The target was a mannose-6-phosphate isomerase-like protein (cupin superfamily) from Hymenobacter.

Target sequence: MNSHTPVVEELEQLLSTHGEVLQALLQPLWPINPFKVEQFGPLTKYTLGQMPDGRWAMLHRLTEADTGSPHDHPTRMDSHVLKGAYWEIIYHEDGRTERVLRAAGGYHTIWPHTVHRIVELPEGECWTLVLAGPVVREWRHYPELVG

Starting binder: QFESEFMKYLSESEKEKLVEYMDLKQTEPGLSMEEKIEEVGLSEEEIERIVEAALENDDEFAEMAEEQGELDLQELFELLVNYLITDYISKHM

Backbone model:
Amino acid sequence: MNSHTPVVEELEQLLSTHGEVLQALLQPLWPINPFKVEQFGPLTKYTLGQMPDGRWAMLHRLTEADTGSPHDHPTRMDSHVLKGAYWEIIYHEDGRTERVLRAAGGYHTIWPHTVHRIVELPEGECWTLVLAGPVVREWRHYPELVG
Amino acid sequence: QFESEFMKYLSESEKEKLVEYMDLKQTEPGLSMEEKIEEVGLSEEEIERIVEAALENDDEFAEMAEEQGELDLQELFELLVNYLITDYISKHM
């Protein structure tokens, strides 16, 4: 990876401040050498490799709220919030909504059927380490839930 | 679910074995590549055809393979499998 590209510089900055935490979480995949890097608008995804338990380790940097509709996921994702924070709205099957803050130091599971949308980044960015897998379903958007 | 345009150039048997290999990679993480290859019944010739079809017909995979430098056939096959699984996950998150 070219050391002068913005995505390389952003990862290096994270490693300079969070390298010990990342090394502890990613022992089998250390040192980090992303197998691919993808940009989906304000979301940058660094795919790191497969953990011994079969899950895929991915680092995400998000800089803006979701512009799309509420959605679910093809995998379970176990998410460690490393830096920053995001607010999400979780849309329950009974029609209730729940606004939840996910902040640095936190850990949570995103289940495949959970419908959510990231709505606010109070610190302007959020880095998460996500352990994803296995693929168990197709995912969907739910535009009807936001009118 | 792990379907890609290059798969239309594979025989039905080759497609079935590739899908089965990808399923094993997710459900049996403790198996080695060699163990998975034997379990699904992939021959070296089939692996070569699958990798060549992907290199010829999937530009993103071809670029990724070139960036990795000199890989042997089995390394290219594992890269292809990893690419297919993670591409699906990434585009649906």

Every structure and binding outcome described here was computed, not measured.

## Mutant 1: positions 25 and 90

The binder received tyrosine in place of Lys25 and valine in place of Ser90. Lys25 had hydrogen-bonded to target Gln50, and Ser90 to target Glu38 and Lys45. Computed binding went down sharply against the starting design, which remained the reference, the best design so far on which each mutant was built. The mutant could not be placed reliably on the target. Lost side-chain hydrogen bonds may have mattered, but neither swap could be singled out.

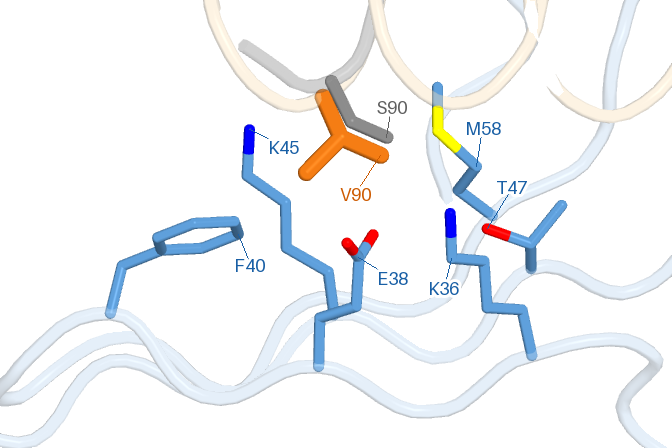
Valine (new, orange) in place of Ser90 (old, gray), with target residues in blue, including Glu38, Phe40 and Lys45. Each close-up shows one of several predicted models, with close polar atoms joined by dashes; some don't hold up in repeat predictions, and the text doesn't count them.

## Mutant 2: position 90

Proline went in place of Ser90, the helical residue bonded to target Glu38. This mutant was predicted to bind far more weakly. Pro90 kept the backbone bond to target Lys45 but lost Glu38 and lay against Pro74, Thr75 and Met77. Proline cannot donate a hydrogen bond, and it probably distorted the helix too.

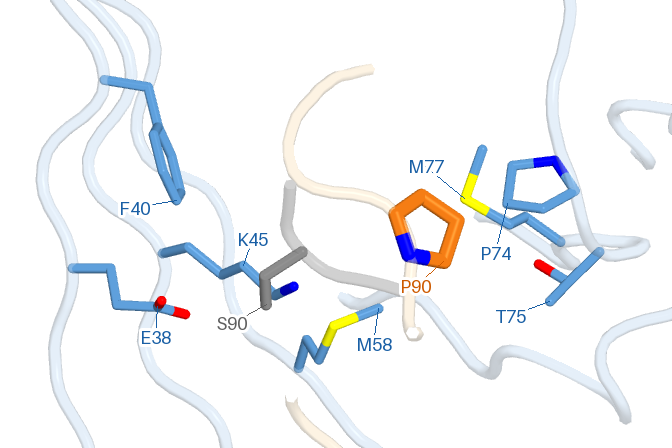
Proline in place of Ser90, with target Glu38, Lys45, Pro74, Thr75 and Met77.

## Mutant 3: position 64

The swap was phenylalanine in place of Met64, which rested against target Phe35 and Lys36. Computed binding went up, and this mutant became the reference. Phe64 touched the same pair, its rigid ring perhaps better suited to an aromatic neighbor and a lysine's hydrocarbon stem.

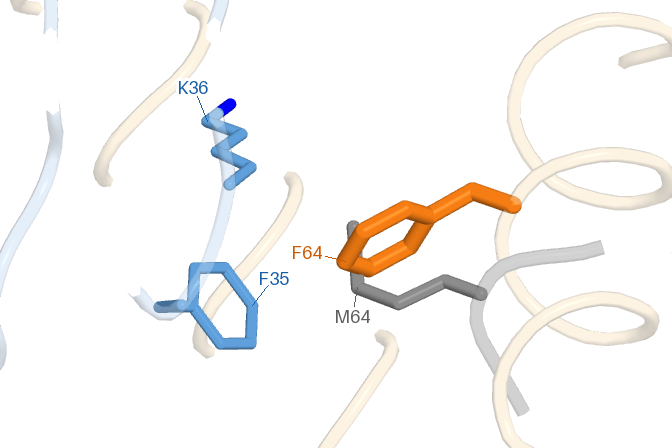
Phenylalanine in place of Met64, with target Phe35 and Lys36.

## Mutant 4: position 92

Glutamate was put in place of His92, a loop residue that touched target His73 and Pro74 and hydrogen-bonded to Trp139. Predicted binding barely changed, so the reference stood. Glu92 bonded to target His141 and, through its backbone, Lys45, but repulsion from target Asp66 may have offset these gains.

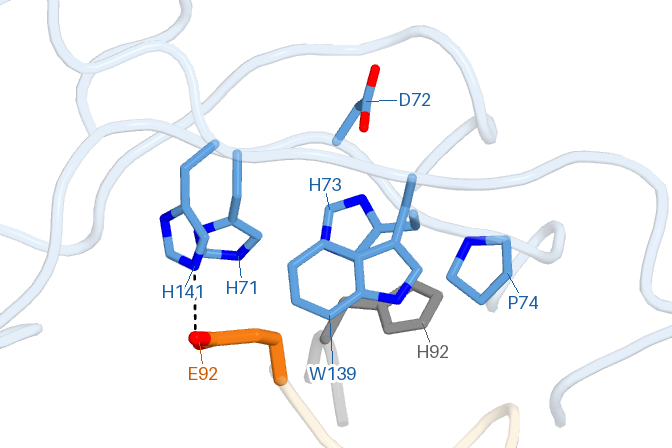
Glutamate in place of His92, with target His71, Trp139 and His141.

## Mutant 5: position 87

Next came proline in place of Asp87, which lay near the like charge of target Glu38. The result was a much poorer predicted binder. Pro87 only grazed target Lys36, while binder Thr86 and Tyr88 lost contact with target Thr47 and Pro74, respectively. Proline likely disturbed the helix carrying them.

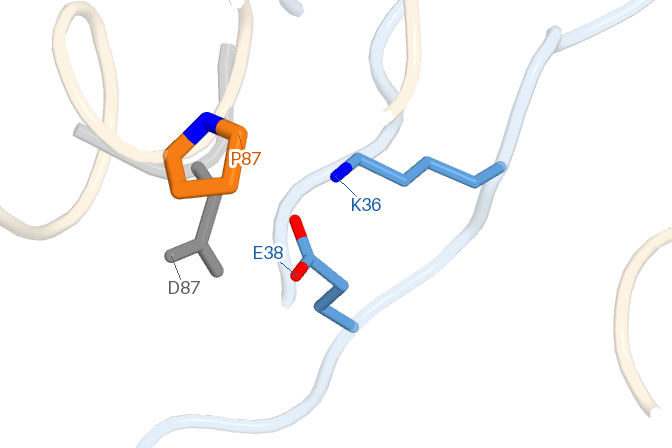
Proline in place of Asp87, with target Lys36 and Glu38.

## Mutant 6: positions 82 and 92

This mutant had aspartate in place of Asn82, which touched target Phe35 and Trp56, and alanine in place of His92, the partner of target Trp139. It was predicted to bind more tightly, and both swaps entered the reference. Asp82 kept the same neighbors, while Ala92 sat against target Pro74 and Trp139 and made a backbone hydrogen bond to His71. A smaller side chain may have let the loop settle, though neither swap was tested alone.

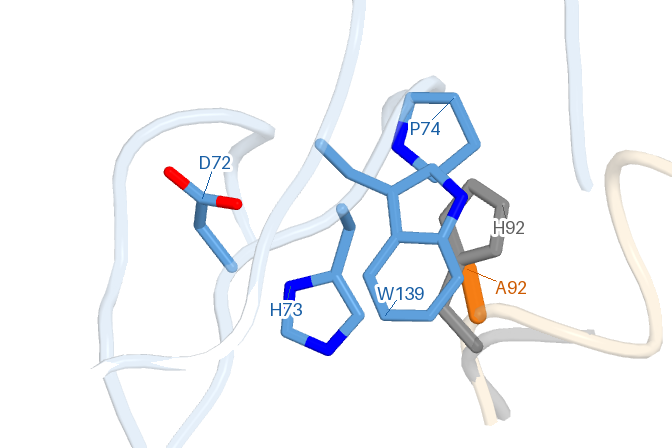
Alanine in place of His92, with target His73, Pro74 and Trp139.

## Mutant 7: position 74

Lysine went in place of the binder's Gln74, which had no lasting contact with the target. Computed binding held level, and the swap was dropped. Lys74 found no partner either, which probably explained the indifference.

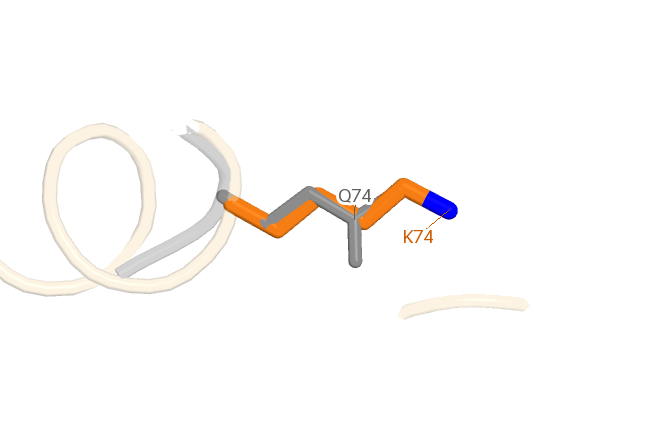
Lysine in place of Gln74, with no target residue near enough to draw.

## Mutant 8: position 3

The binder took asparagine in place of Glu3, a loop residue without a steady target partner. Predicted binding was essentially unchanged, and the reference stayed. Asn3 also remained unengaged, suggesting that charge here mattered little.

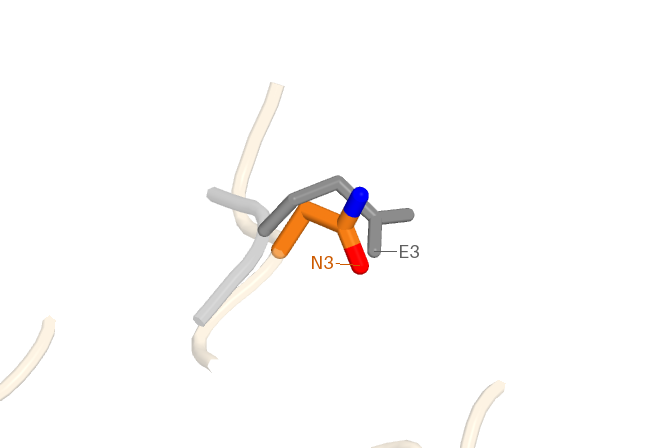
Asparagine in place of Glu3, with no target residue within drawing range.

## Mutant 9: position 79

Asparagine was tried in place of Leu79, which leaned on target Phe35. The swap was computed to be neutral and was not kept. Asn79 still reached that ring, and binder Lys25, Ile85 and Ile89 gained contact with target Trp56, possibly compensating for the lost hydrophobic surface.

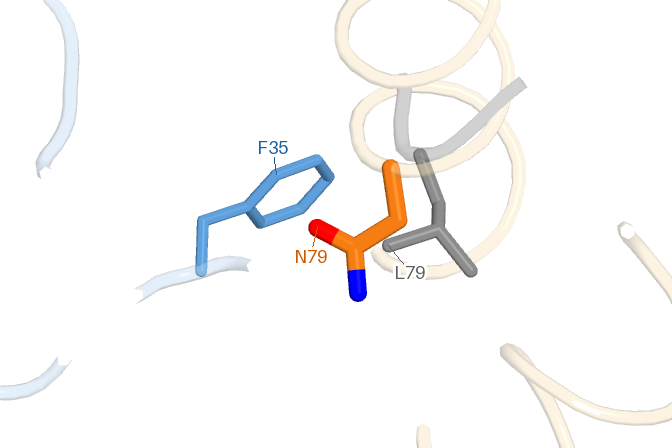
Asparagine in place of Leu79, with target Phe35.

## Mutant 10: positions 79 and 87

Valine in place of Leu79, beside target Phe35, was paired with glutamate in place of Asp87, near target Glu38. The mutant was expected to bind about as well as the reference, which was retained. Val79 still met target Phe35, and Glu87 just brushed Lys36. Both positions seemed to tolerate conservative changes.

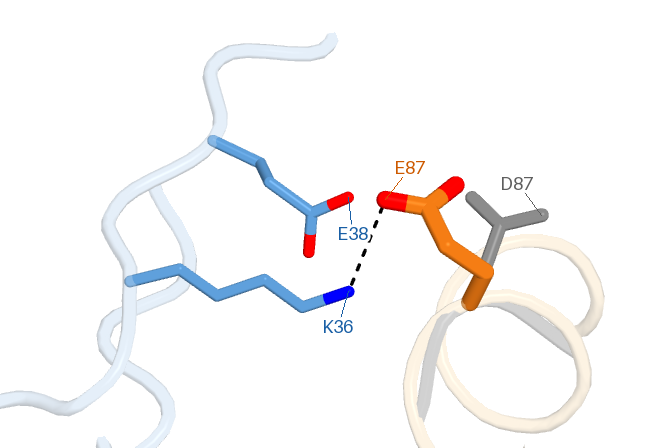
Glutamate in place of Asp87, with target Lys36 and Glu38.

## Mutant 11: positions 82 and 88

Asparagine returned in place of Asp82, against target Phe35 and Trp56, and alanine went in place of Tyr88, which touched target Pro74, Val135 and Trp139. Computed binding hardly moved, and neither swap was kept. Asn82 held the same partners, while Ala88 reached only target Val135. New contacts from binder Thr86 to target Phe35 and binder Ile89 to target Ala132 may have made up for the missing ring.

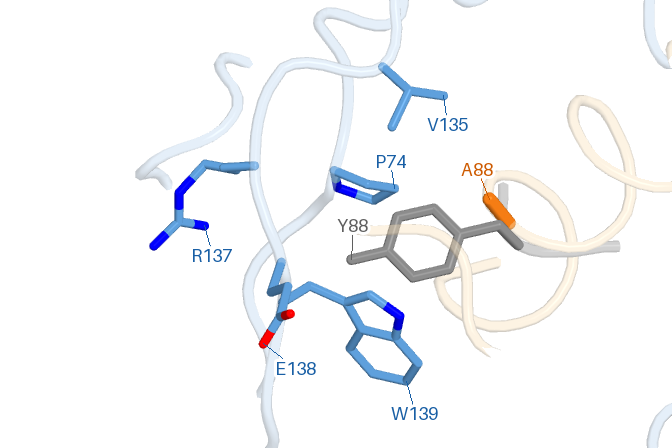
Alanine in place of Tyr88, with target Pro74, Val135 and Trp139.

## Mutant 12: positions 82 and 86

Methionine went in place of both Asp82, beside target Phe35 and Trp56, and Thr86, which hydrogen-bonded to target Lys36 and touched Thr47, Trp56 and Met58. The pair was computed to be strongly unfavorable. Met82 kept its neighbors, but Met86 lost target Lys36 and Met58 and reached Gly49. A long side chain without a hydroxyl plausibly fitted poorly at 86, although either swap could have contributed.

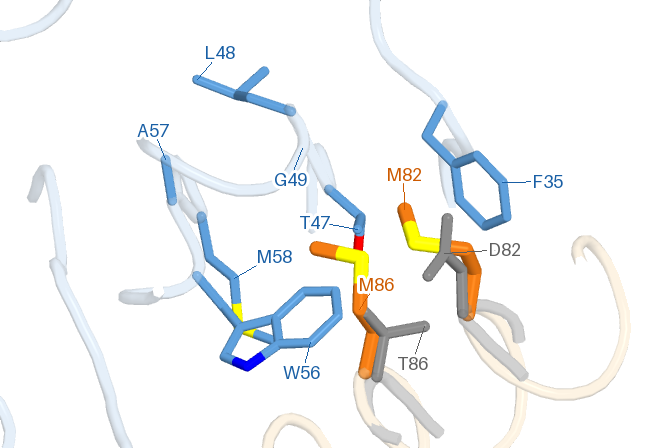
Methionines in place of Asp82 and Thr86, with target Phe35, Thr47, Gly49, Trp56 and Met58.

## Mutant 13: positions 64 and 89

This mutant carried tyrosine in place of Phe64, against target Phe35 and Lys36, and tryptophan in place of Ile89, among target Met58, Thr75 and Val135. It was expected to be a far weaker binder. Tyr64 bonded to the backbone of target Phe35 but left Lys36, and Trp89 traded target Val135 for Trp56. Binder Thr86 and Tyr88 also lost contacts, hinting at crowding by tryptophan, but the swaps were not separated.

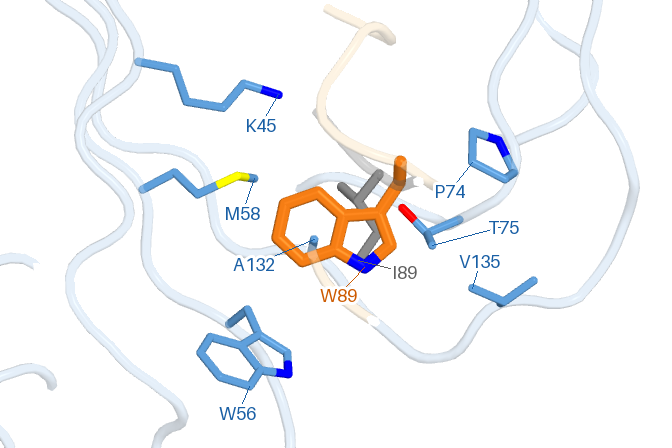
Tryptophan in place of Ile89, with target Trp56, Met58, Thr75 and Val135.

## Mutant 14: position 87

Glutamine was put in place of Asp87, the acid near target Glu38. Predicted binding stayed much the same, leaving the reference in place. Gln87 merely skimmed target Lys36. Removing the like charge brought no clear gain, so any repulsion was probably mild.

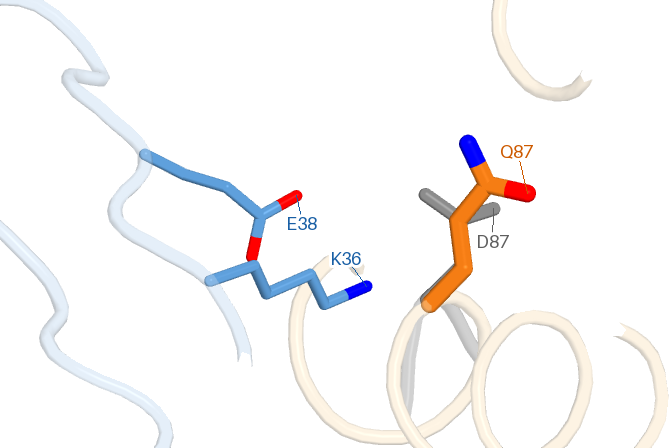
Glutamine in place of Asp87, with target Lys36 and Glu38.

## Mutant 15: positions 26 and 92

Asparagine in place of Gln26 accompanied threonine in place of Ala92. Gln26 had touched target Pro134 and bonded to the Val135 backbone, while Ala92 engaged target His71, Pro74 and Trp139. Computed binding went down. Those contacts all survived, Thr92 added target His73, and binder Met93 shifted from target Met77 to Leu43. The contacts offered no clear explanation.

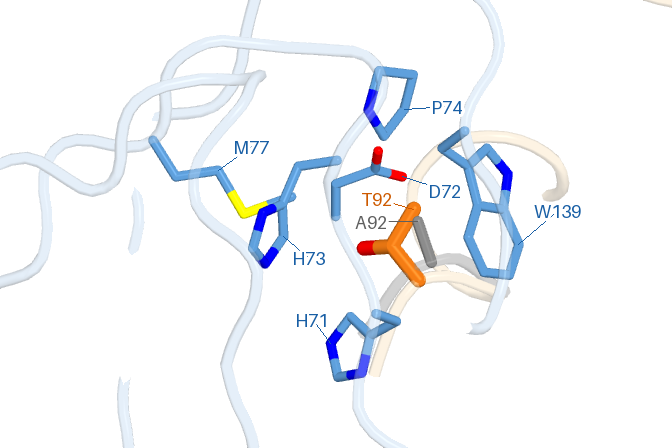
Threonine in place of Ala92, with target His71, His73, Pro74 and Trp139.

## Mutant 16: positions 2 and 93

Tyrosine went in place of both Phe2, on target Val135, and Met93, which touched target Met58, His60, Met77 and Val130. The mutant was a better predicted binder and became the reference. Tyr2 stayed on target Val135, whereas Tyr93 moved to target Phe40 and Leu43. That hydrophobic patch may have suited a ring, but the credit belonged to the pair.

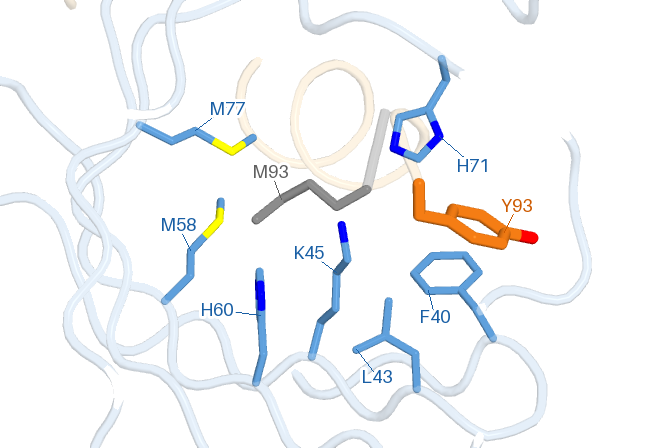
Tyrosine in place of Met93, with target Phe40, Leu43, Met58, His60 and Met77.

## Mutant 17: position 92

Aspartate was tried in place of Ala92, which now lay against target His73, Pro74 and Trp139. This mutant was predicted to bind more weakly. Asp92 kept those neighbors and added target Met77 and a backbone bond to Lys45. Since glutamate had been tolerated in an earlier reference, charge alone seemed an unlikely cause. The shorter aspartate may have held its charge where water could not easily reach.

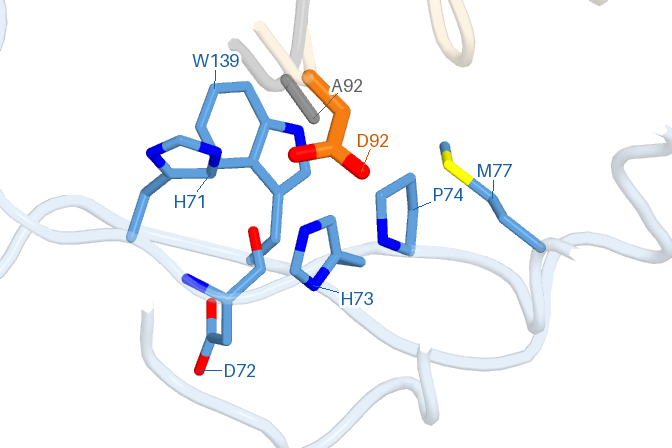
Aspartate in place of Ala92, with target His73, Pro74, Met77 and Trp139.

## Mutant 18: position 25

The swap was arginine in place of Lys25, which bonded to target Gln50 through both backbone and side chain. It was computed to be unfavorable. Arg25 made the same bonds, leaving the decline unexplained.

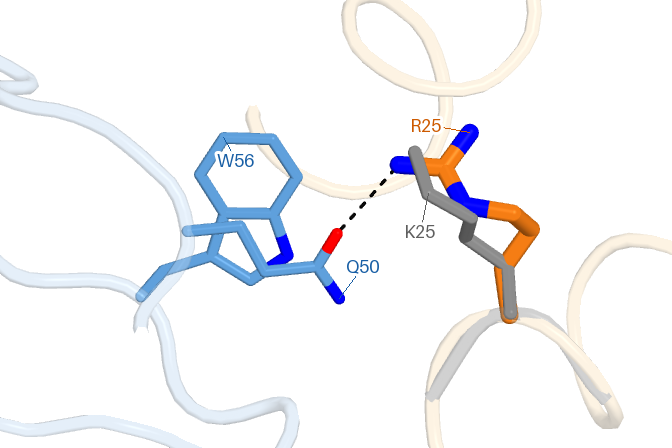
Arginine in place of Lys25, with target Gln50 and Trp56.

## What the predictions favored

Mutant 16 was the best design overall, with a confidently modelled interface and far tighter predicted binding than the start. It carried Tyr2, Phe64, Asp82, Ala92 and Tyr93.

Final sequence: QYESEFMKYLSESEKEKLVEYMDLKQTEPGLSMEEKIEEVGLSEEEIERIVEAALENDDEFAEFAEEQGELDLQELFELLVDYLITDYISKAY

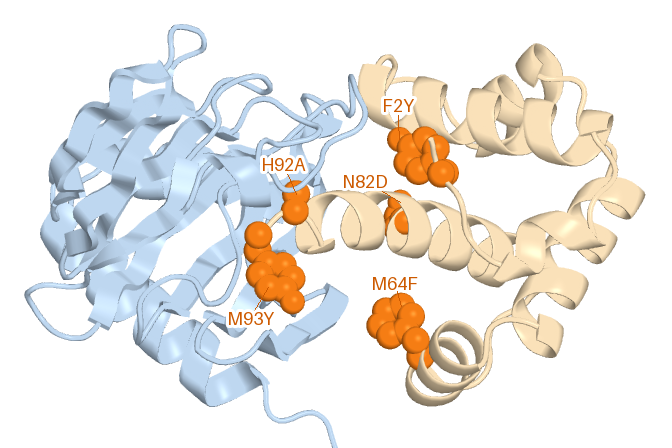
The final complex, with the target pale blue, the binder pale orange and side chains that differ from the start as orange spheres.

The predictions favored an intact binder helix presenting small hydroxyl side chains at 86 and 90 to target Lys36 and Glu38, and a medium-sized hydrophobic one at 89 to target Met58, Thr75 and Val135. They also favored keeping binder Lys25 on target Gln50 and binder Gln26 on target Val135. Phenylalanine at 64, against target Phe35 and Lys36, was the only gain traced to a single swap. Aspartate at 82 with alanine at 92, and tyrosines at 2 and 93, were favored as pairs, and the evidence at 26, 86 and 89 also came from paired swaps.

Binder positions 3, 74 and 79 tolerated the changes tried, as did 87 apart from proline. The predictions argued against proline at 87 or 90, aspartate at 92, arginine at 25 and, less certainly, extra bulk at 86 or 89.